# Nanobody designs against an Oceanobacillus PDZ domain-containing protein

The target is a PDZ domain-containing protein from Oceanobacillus.

Target sequence: MGIVHSSAKGNIGTEVLQVKESSTADTAEIKPNDIILEMDGDKITGYEAFELTLNKRAVHSYVHLIILRKNKRISVNCMVDNYPETY

Starting nanobody, numbered sequentially rather than by an antibody scheme: QVQLVQSGGGLVQAGGSLRLSCAASVRDFDFVSFGWYRQAPGKQRELVADINPLGDTDYADSGKGRFTISRDNAKNTVYLQMNRLKPEDTAVYYCHAEDFLGPPNEAWGQGTQVTVSS

Folding the sequences together gives this model.
Amino acid sequence: MGIVHSSAKGNIGTEVLQVKESSTADTAEIKPNDIILEMDGDKITGYEAFELTLNKRAVHSYVHLIILRKNKRISVNCMVDNYPETY
Amino acid sequence: QVQLVQSGGGLVQAGGSLRLSCAASVRDFDFVSFGWYRQAPGKQRELVADINPLGDTDYADSGKGRFTISRDNAKNTVYLQMNRLKPEDTAVYYCHAEDFLGPPNEAWGQGTQVTVSS
């Protein structure tokens, strides 16, 4: 997916810190400071929840994400790839 | 699915204070964004304050410095503390919720009258 992310406070999602240029996350228009709250109906409480949920998905499949951006709910579809998602 | 029940409000003299409450019936309160809106007679409903799931707040200029939105996740309740009330604050106040999980889902409270007398 091509993001660097970290658990947001209060077990409320994982915060996007960086988006790798030309990644599937970049193509989906995911931005730094987005908070990812849900993947395919599964609640994302933080870094580990995101990674565990993503690891269940096939490479080149699409996941549906719910994102908090500037107090707005944003819905995106993003393709799963082989890029590492951690630092 | 989100249900909001408001309480508080009433008649108060100018310079007084009121605290409005909004109890939410929702599965994952911590992932819900809330706002307080008000509507005076003959005017459009306007945002007063909002609070996101992370606890970040934002205020309209009309109440900035006088009004405080807060949330108590343990009690599934949102508050609006209104201090130094003015007659211009007279309106029906509504709480609003947007559940960020699942399909788009929002709800409004039933409204509560706030009347500030001079």
């Amino acid at each position: 997916m091509g993001i660097v992310h970290s658990s947001a406070k209060g077990n409320i999602g994982t915060e996007v810190l960086q988006v790798k240029e030309s990644s599937t996350a970049d193509t989906a228009e995911i931005k730094p400071n987005d908070i990812i709250l849900e993947m395919d109906g599964d609640k994302i409480t933080g870094y580990e929840a995101f990674e565990l949920t993503l690891n269940k998905r096939a490479v080149h499949s699409y996941v549906h994400l719910i994102i908090l951006r500037k107090n707005k709910r944003i819905s995106v579809n993003c393709m799963v790839d082989n890029y590492p998602e951690t630092y | 699915q989100v249900q909001l029940v408001q309480s508080g409000g009433g008649l108060v003299q100018a310079g007084g204070s009121l605290r409005l409450s909004c109890a939410a019936s929702v599965r994952d309160f911590d992932f819900v964004s809330f706002g307080w809106y008000r509507q005076a007679p003959g005017k459009q409903r306007e945002l007063v304050a909002d609070i996101n799931p992370l606890g970040d707040t934002d205020y309209a200029d009309s109440g900035k410095g006088r009004f405080t939105i807060s949330r108590d996740n343990a009690k599934n309740t949102v508050y609006l503390q209104m201090n130094r009330l003015k007659p211009e604050d007279t309106a029906v106040y509504y709480c609003h919720a947007e559940d960020f999980l699942g399909p788009p889902n929002e709800a409004w409270g039933q409204g509560t009258q706030v009347t500030v007398s001079s």

All structures and effects on binding described here come from computation, and none has been measured.

## CDR3 and CDR2 near target L68 and N71

The first design makes the change F100D in CDR3 of the starting nanobody, and predicted affinity falls. In the parent, F100 lies against target L37, L68, K72 and R73, and its backbone forms a hydrogen bond with R73. Aspartate keeps only the contact with K72, and the whole binder shifts. In the new pose, binder D28 forms a salt bridge with target R73 and binder S33 reaches target N71, but binder F31 leaves target L37 and binder L54 loses its backbone hydrogen bond to target K9. A short, charged side chain is probably a poor cover for the target's two leucines, even with basic residues nearby. The starting sequence remains the parent.

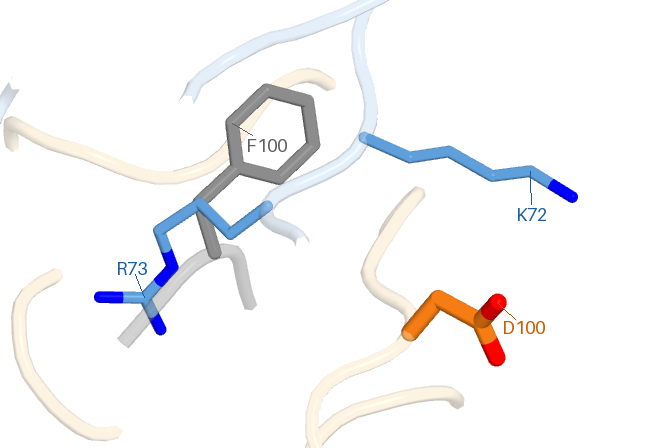
F100D near target K72 and R73, with the old binder laid onto the new pose; close-ups show the old side chain in gray, the new one in orange and target residues in blue. Only one of the repeated predictions is pictured each time, with dashes for its possible hydrogen bonds; the discussion ignores those that don't recur across predictions.

With P53K in CDR2, the binder is much less likely to bind, by the model. The parent's proline only grazes target I12 and L68, and the lysine design has no reliable placement on the target. Such light contacts do not explain so large a loss. Proline may hold the loop in shape for its neighbour L54, or a charge may be unwelcome beside these nonpolar target residues. The change is dropped.

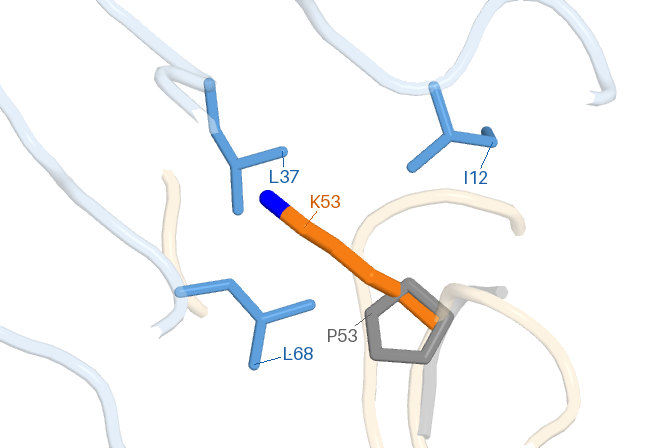
P53K near target I12, L37 and L68, with the variant laid onto the parent's pose.

D50M, also in CDR2, is predicted to bind better. Aspartate hardly reaches target N71, whereas the longer methionine rests against it. The gain plausibly comes from filling that space with a flexible, uncharged side chain, which also avoids the cost of taking a carboxylate partly out of water. This design becomes the parent.

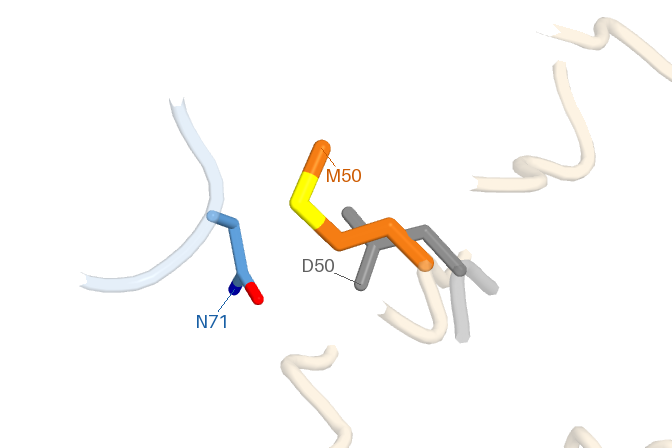
D50M beside target N71.

Predicted affinity is lower for F100Y. Tyrosine retains the phenylalanine's contacts with target L37, L68, K72 and R73, along with the backbone hydrogen bond to R73, and it adds a hydrogen bond to the backbone of target N71. The contacts alone therefore do not account for the result. The hydroxyl may give up more in leaving water than it recovers in this partly nonpolar site. The parent keeps F100.

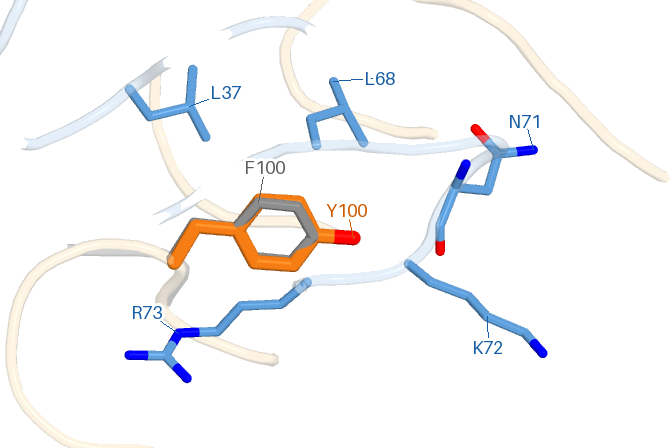
F100Y among target L37, L68, N71, K72 and R73.

## The CDR3 backbone between target E38 and R73

G102K makes predicted affinity fall sharply. The parent's glycine forms backbone hydrogen bonds with target E38 and R73, both on strands. Lysine keeps the bond to E38 but loses the one to R73. It also touches and hydrogen-bonds to target H64, while binder L101 gains contact with target E38. These additions evidently do not compensate, perhaps because a side chain here stops the loop from sitting close to both target residues at once. The change is not kept.

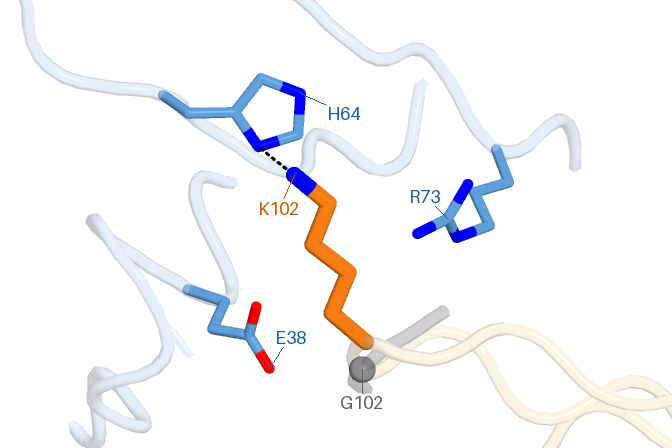
G102K with target E38, H64 and R73.

G102N, a smaller and neutral replacement, is predicted to bind far worse than the parent. Asparagine makes no lasting contact with the target, so glycine's backbone bonds to E38 and R73 are gone. The disturbance spreads along CDR3: F100 loses its backbone bond to target R73, and P104 loses contact with the same residue. Binder E98, F100 and L101 pick up contacts with target R73, I66 and E38, respectively. Together, the two replacements suggest that the loop depends on glycine's small size or backbone freedom. G102 stays.

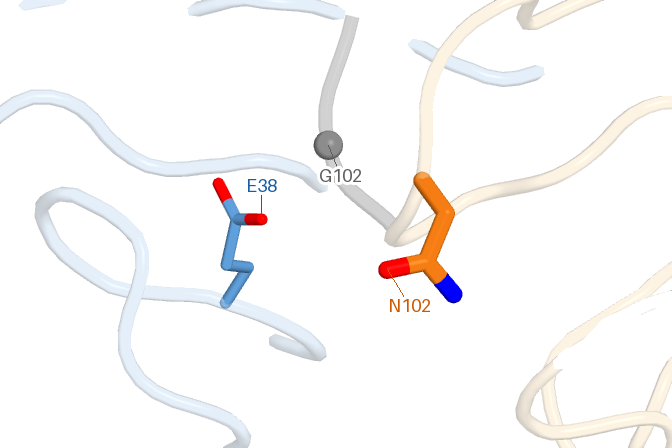
G102N near target E38.

## Loop contacts with target I12, L37 and R73

For F31L in CDR1, predicted affinity is much lower. The parent's phenylalanine spans target I12, L37 and K43, while the leucine design yields no dependable bound structure. Leucine is also hydrophobic, so that property alone seems insufficient. The breadth of a flat ring is probably needed to reach across these residues. The parent is unchanged.

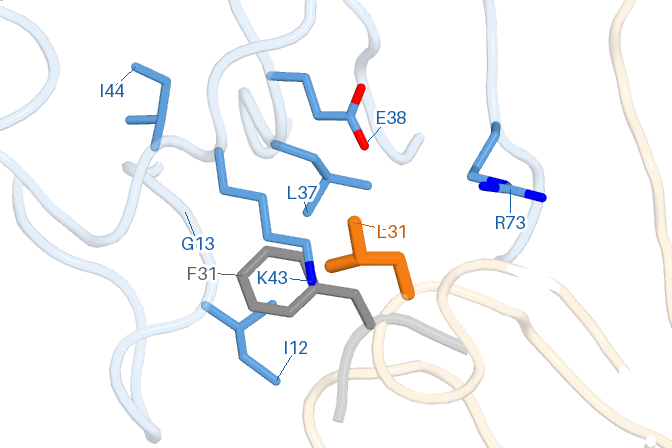
F31L with target I12, G13, L37, E38, K43, I44 and R73.

The CDR2 change L54G leaves the design far less likely to bind, by the model. Leucine nestles among target K9, I12, I35 and L68, and its backbone hydrogen-bonds to K9. With glycine, the position of the binder becomes uncertain. Glycine could in principle make the same backbone bond, but it has no side chain to fill this largely hydrophobic site, and it may loosen the loop. L54 is retained.

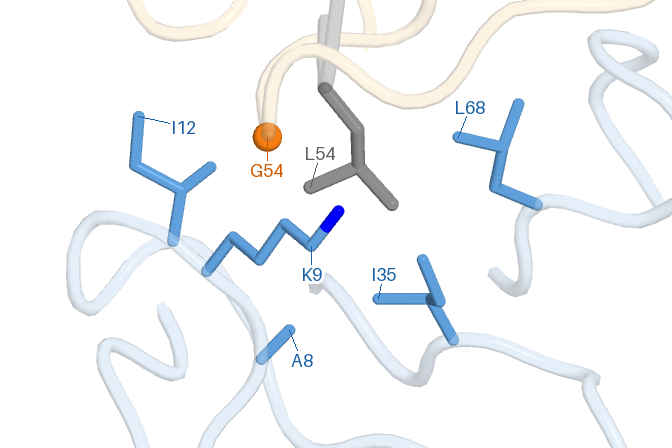
L54G with target A8, K9, I12, I35 and L68.

Predicted affinity drops steeply with P104Q in CDR3. Proline lies against target R73 in the parent, and the model cannot settle on a complex for the glutamine design. Proline offers a compact surface for the arginine side chain and also restricts the backbone. Losing either could unsettle the stretch from F100 to G102, which hydrogen-bonds to that same arginine. The change is set aside.

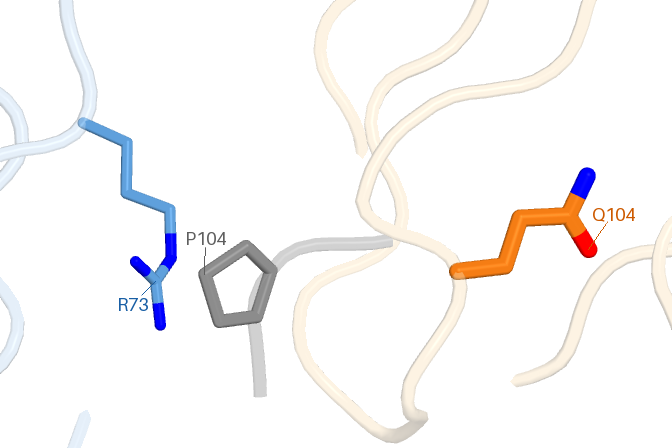
P104Q near target R73, with the variant laid onto the parent's pose.

D99G, near the other end of that stretch, is predicted to bind much worse. Aspartate makes only a glancing contact with target R73, yet the glycine design has no trustworthy pose. The lost contact is too light to explain this. One possibility is that glycine makes the backbone too flexible just before F100, so that CDR3 holds its binding shape less readily. The parent keeps D99.

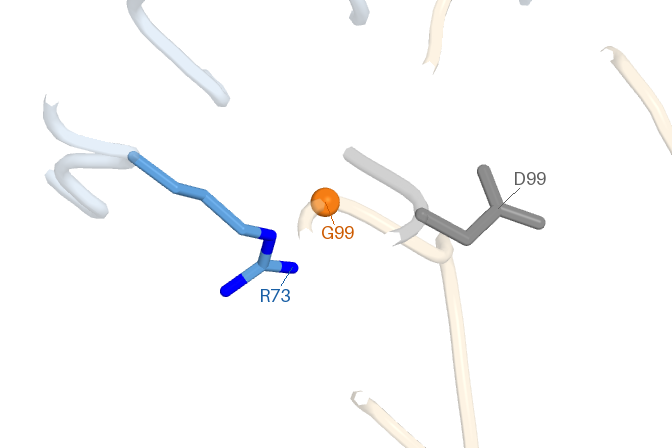
D99G near target R73, with the variant laid onto the parent's pose.

## Around target K43 and I12

L101A in CDR3 gives a large fall in predicted affinity. In this parent, leucine leans on target K43, and in the starting model it also meets target L37. Once it is shortened to alanine, the binder cannot be placed with confidence. The hydrocarbon part of a lysine is a useful packing surface, and a methyl group is probably too short to cover it. The design is not carried forward.

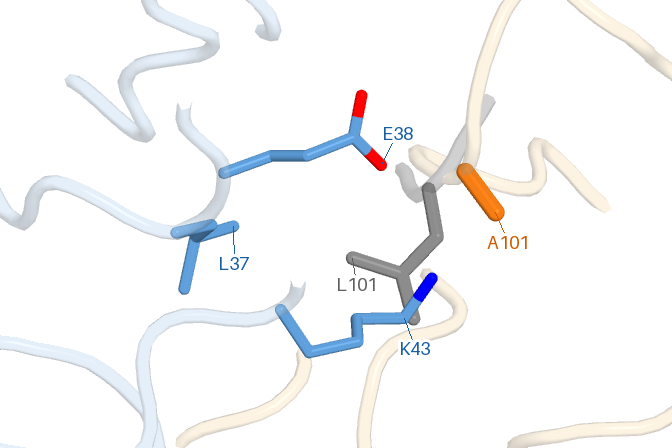
L101A with target L37, E38 and K43.

With F31Y in CDR1, predicted affinity rises. Tyrosine preserves the ring's contacts with target I12, L37 and K43 and adds a hydrogen bond to the backbone of target I44. The neighbouring binder residue D30 also comes into contact with target I12. The hydroxyl appears to find a well-placed partner without disturbing the ring. The same substitution at position 100 also adds a hydrogen bond but lowers predicted affinity, so the value of such a bond seems to depend on its surroundings. F31Y joins D50M in the new parent.

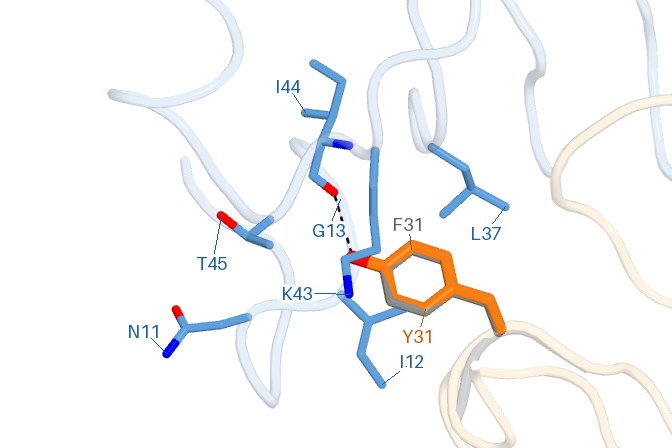
F31Y with target N11, I12, G13, L37, K43, I44 and T45.

The L101K design is much less likely to bind, by the model. The parent's leucine contacts target L37 and K43, and with lysine no convincing complex emerges. Lysine has the length that alanine lacks, but it brings a positive charge next to target K43 and a polar tip near target L37. Although the acidic target E38 is close by, the two replacements point to a need for nonpolar bulk. L101 stays.

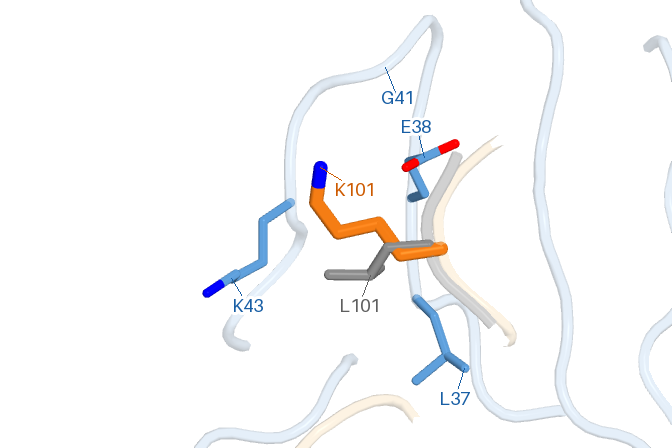
L101K with target L37, E38, G41 and K43.

Predicted affinity is far lower with L54F in CDR2. Phenylalanine touches target K9, I12, I35 and L68, as leucine does, and also reaches target A8, but the backbone hydrogen bond to K9 disappears. Binder P53 moves against target I12 and L68. Meanwhile, binder N52 loses its contact with target L68 and its hydrogen bond to the backbone of target K70, and binder F100 parts from target K72. The larger ring probably fits only by displacing the loop. Taken with L54G, this suggests a site sized for leucine, which the parent keeps.

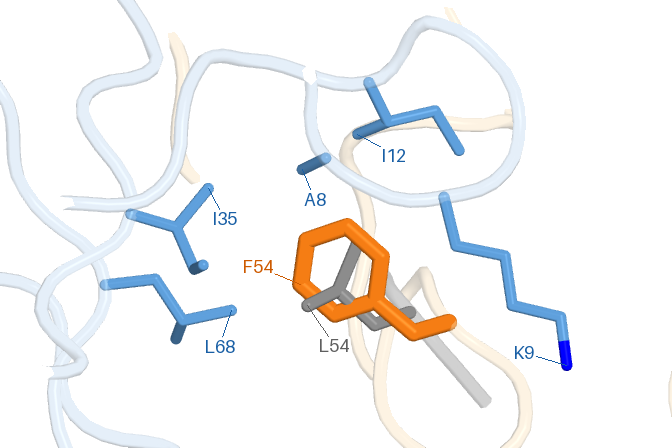
L54F with target A8, K9, I12, I35 and L68.

D28S in CDR1 is predicted to bind worse. Aspartate forms a salt bridge with target K43, whereas the shorter, neutral serine only brushes that residue. The lost charge pairing is the likely cause. The decline is smaller than for L101A or L101K, which alter a side chain lying against the same target lysine. D28 is retained.

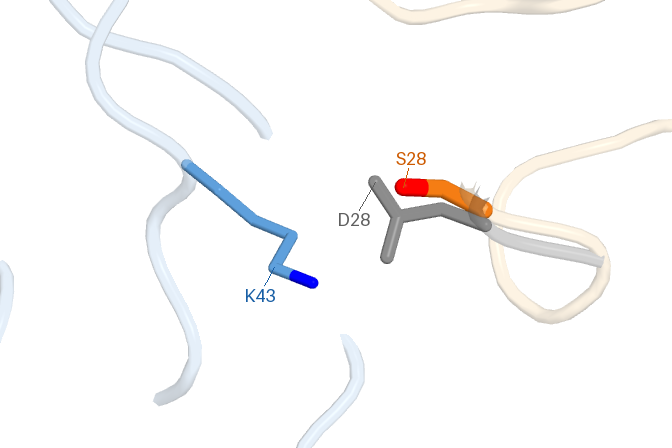
D28S beside target K43.

## CDR3 beside target R73

Predicted affinity is about the same with F100M. Methionine covers target L37, L68 and R73 and keeps the backbone hydrogen bond to R73. The phenylalanine's contact with target K72 is lost, while binder E98 gains one with target R73. An aromatic ring thus seems dispensable here. A sizeable nonpolar side chain is what phenylalanine and methionine share, and aspartate and tyrosine both add polarity. With no clear gain, the parent keeps F100.

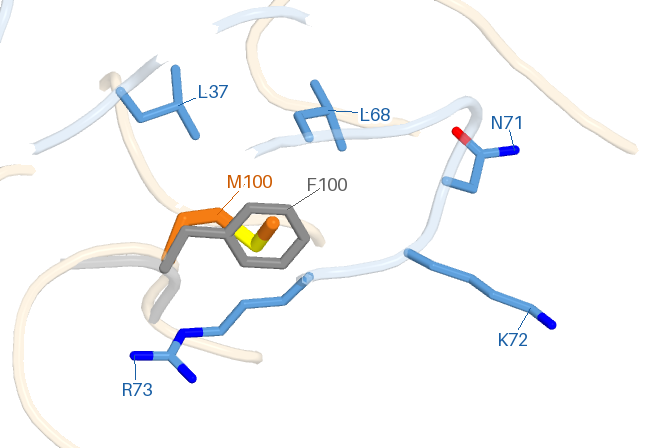
F100M with target L37, L68, N71, K72 and R73.

D99Q raises predicted affinity. Like aspartate, glutamine only skims target R73, so the contacts do not explain the improvement. The charge at this position is apparently unnecessary. Glutamine may favor the loop's bound shape or ease repulsion from nearby acidic binder residues, without the extra backbone freedom that glycine brings. The change is kept.

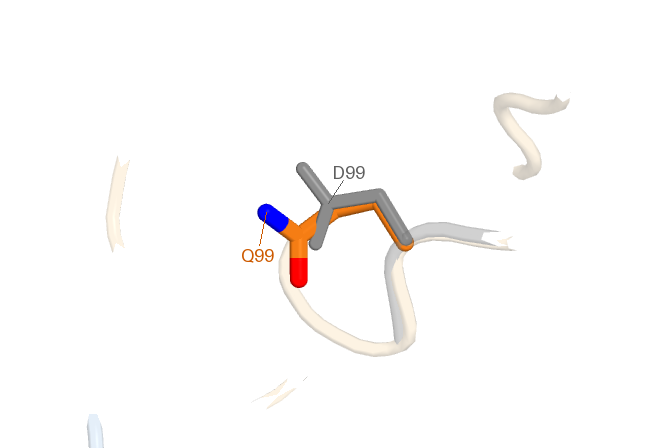
D99Q, with no target residue close enough to be drawn.

## The resulting complex

The best design overall is F31Y/D50M/D99Q. Its predicted affinity is far higher than that of the starting nanobody, and its interface is modelled with confidence.

Final sequence: QVQLVQSGGGLVQAGGSLRLSCAASVRDFDYVSFGWYRQAPGKQRELVAMINPLGDTDYADSGKGRFTISRDNAKNTVYLQMNRLKPEDTAVYYCHAEQFLGPPNEAWGQGTQVTVSS

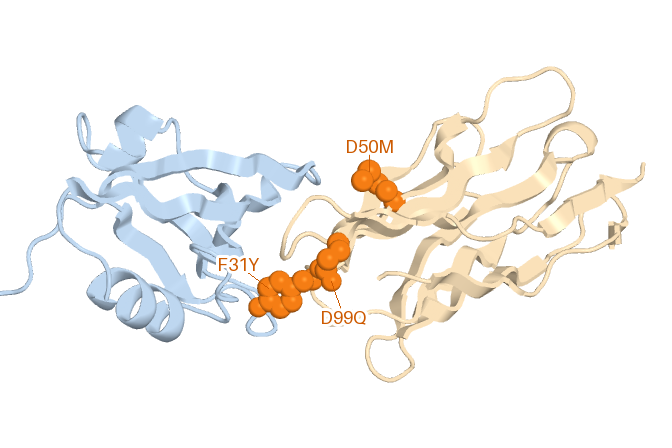
The whole final complex, with the target in pale blue, the binder in pale orange and the side chains that differ from the start as orange spheres.

## What the predictions favor against this target

The predictions favor a binder that covers the nonpolar surface of target I12, I35, L37 and L68 with closely fitted side chains. Binder position 31 does best with an aromatic ring, preferably tyrosine, which also bonds to the backbone of target I44. Position 54 favors leucine over both glycine and phenylalanine. Position 100 accepts phenylalanine or methionine, and position 101 favors leucine's uncharged bulk.

Around this core, aspartate at binder position 28 pairs with target K43, and methionine at 50 rests against target N71. Binder N52 hydrogen-bonds to target N71 and binder D56 forms a salt bridge with target K9, although neither position is varied here. Loop shape appears to matter as well: the models favor G102, whose backbone bonds to target E38 and R73, along with P53, P104 and glutamine at 99.

The changes to avoid, by these predictions, are shrinking the side chains at 31, 54 or 101, enlarging 54, putting charge at 53, 100 or 101, giving 102 a side chain, replacing P104, and placing glycine at 99. Extra contacts are a poor guide on their own, since several designs gain them and are still predicted to bind worse. Those that keep the existing packing and the backbone hydrogen bonds to target K9, E38 and R73 generally fare best.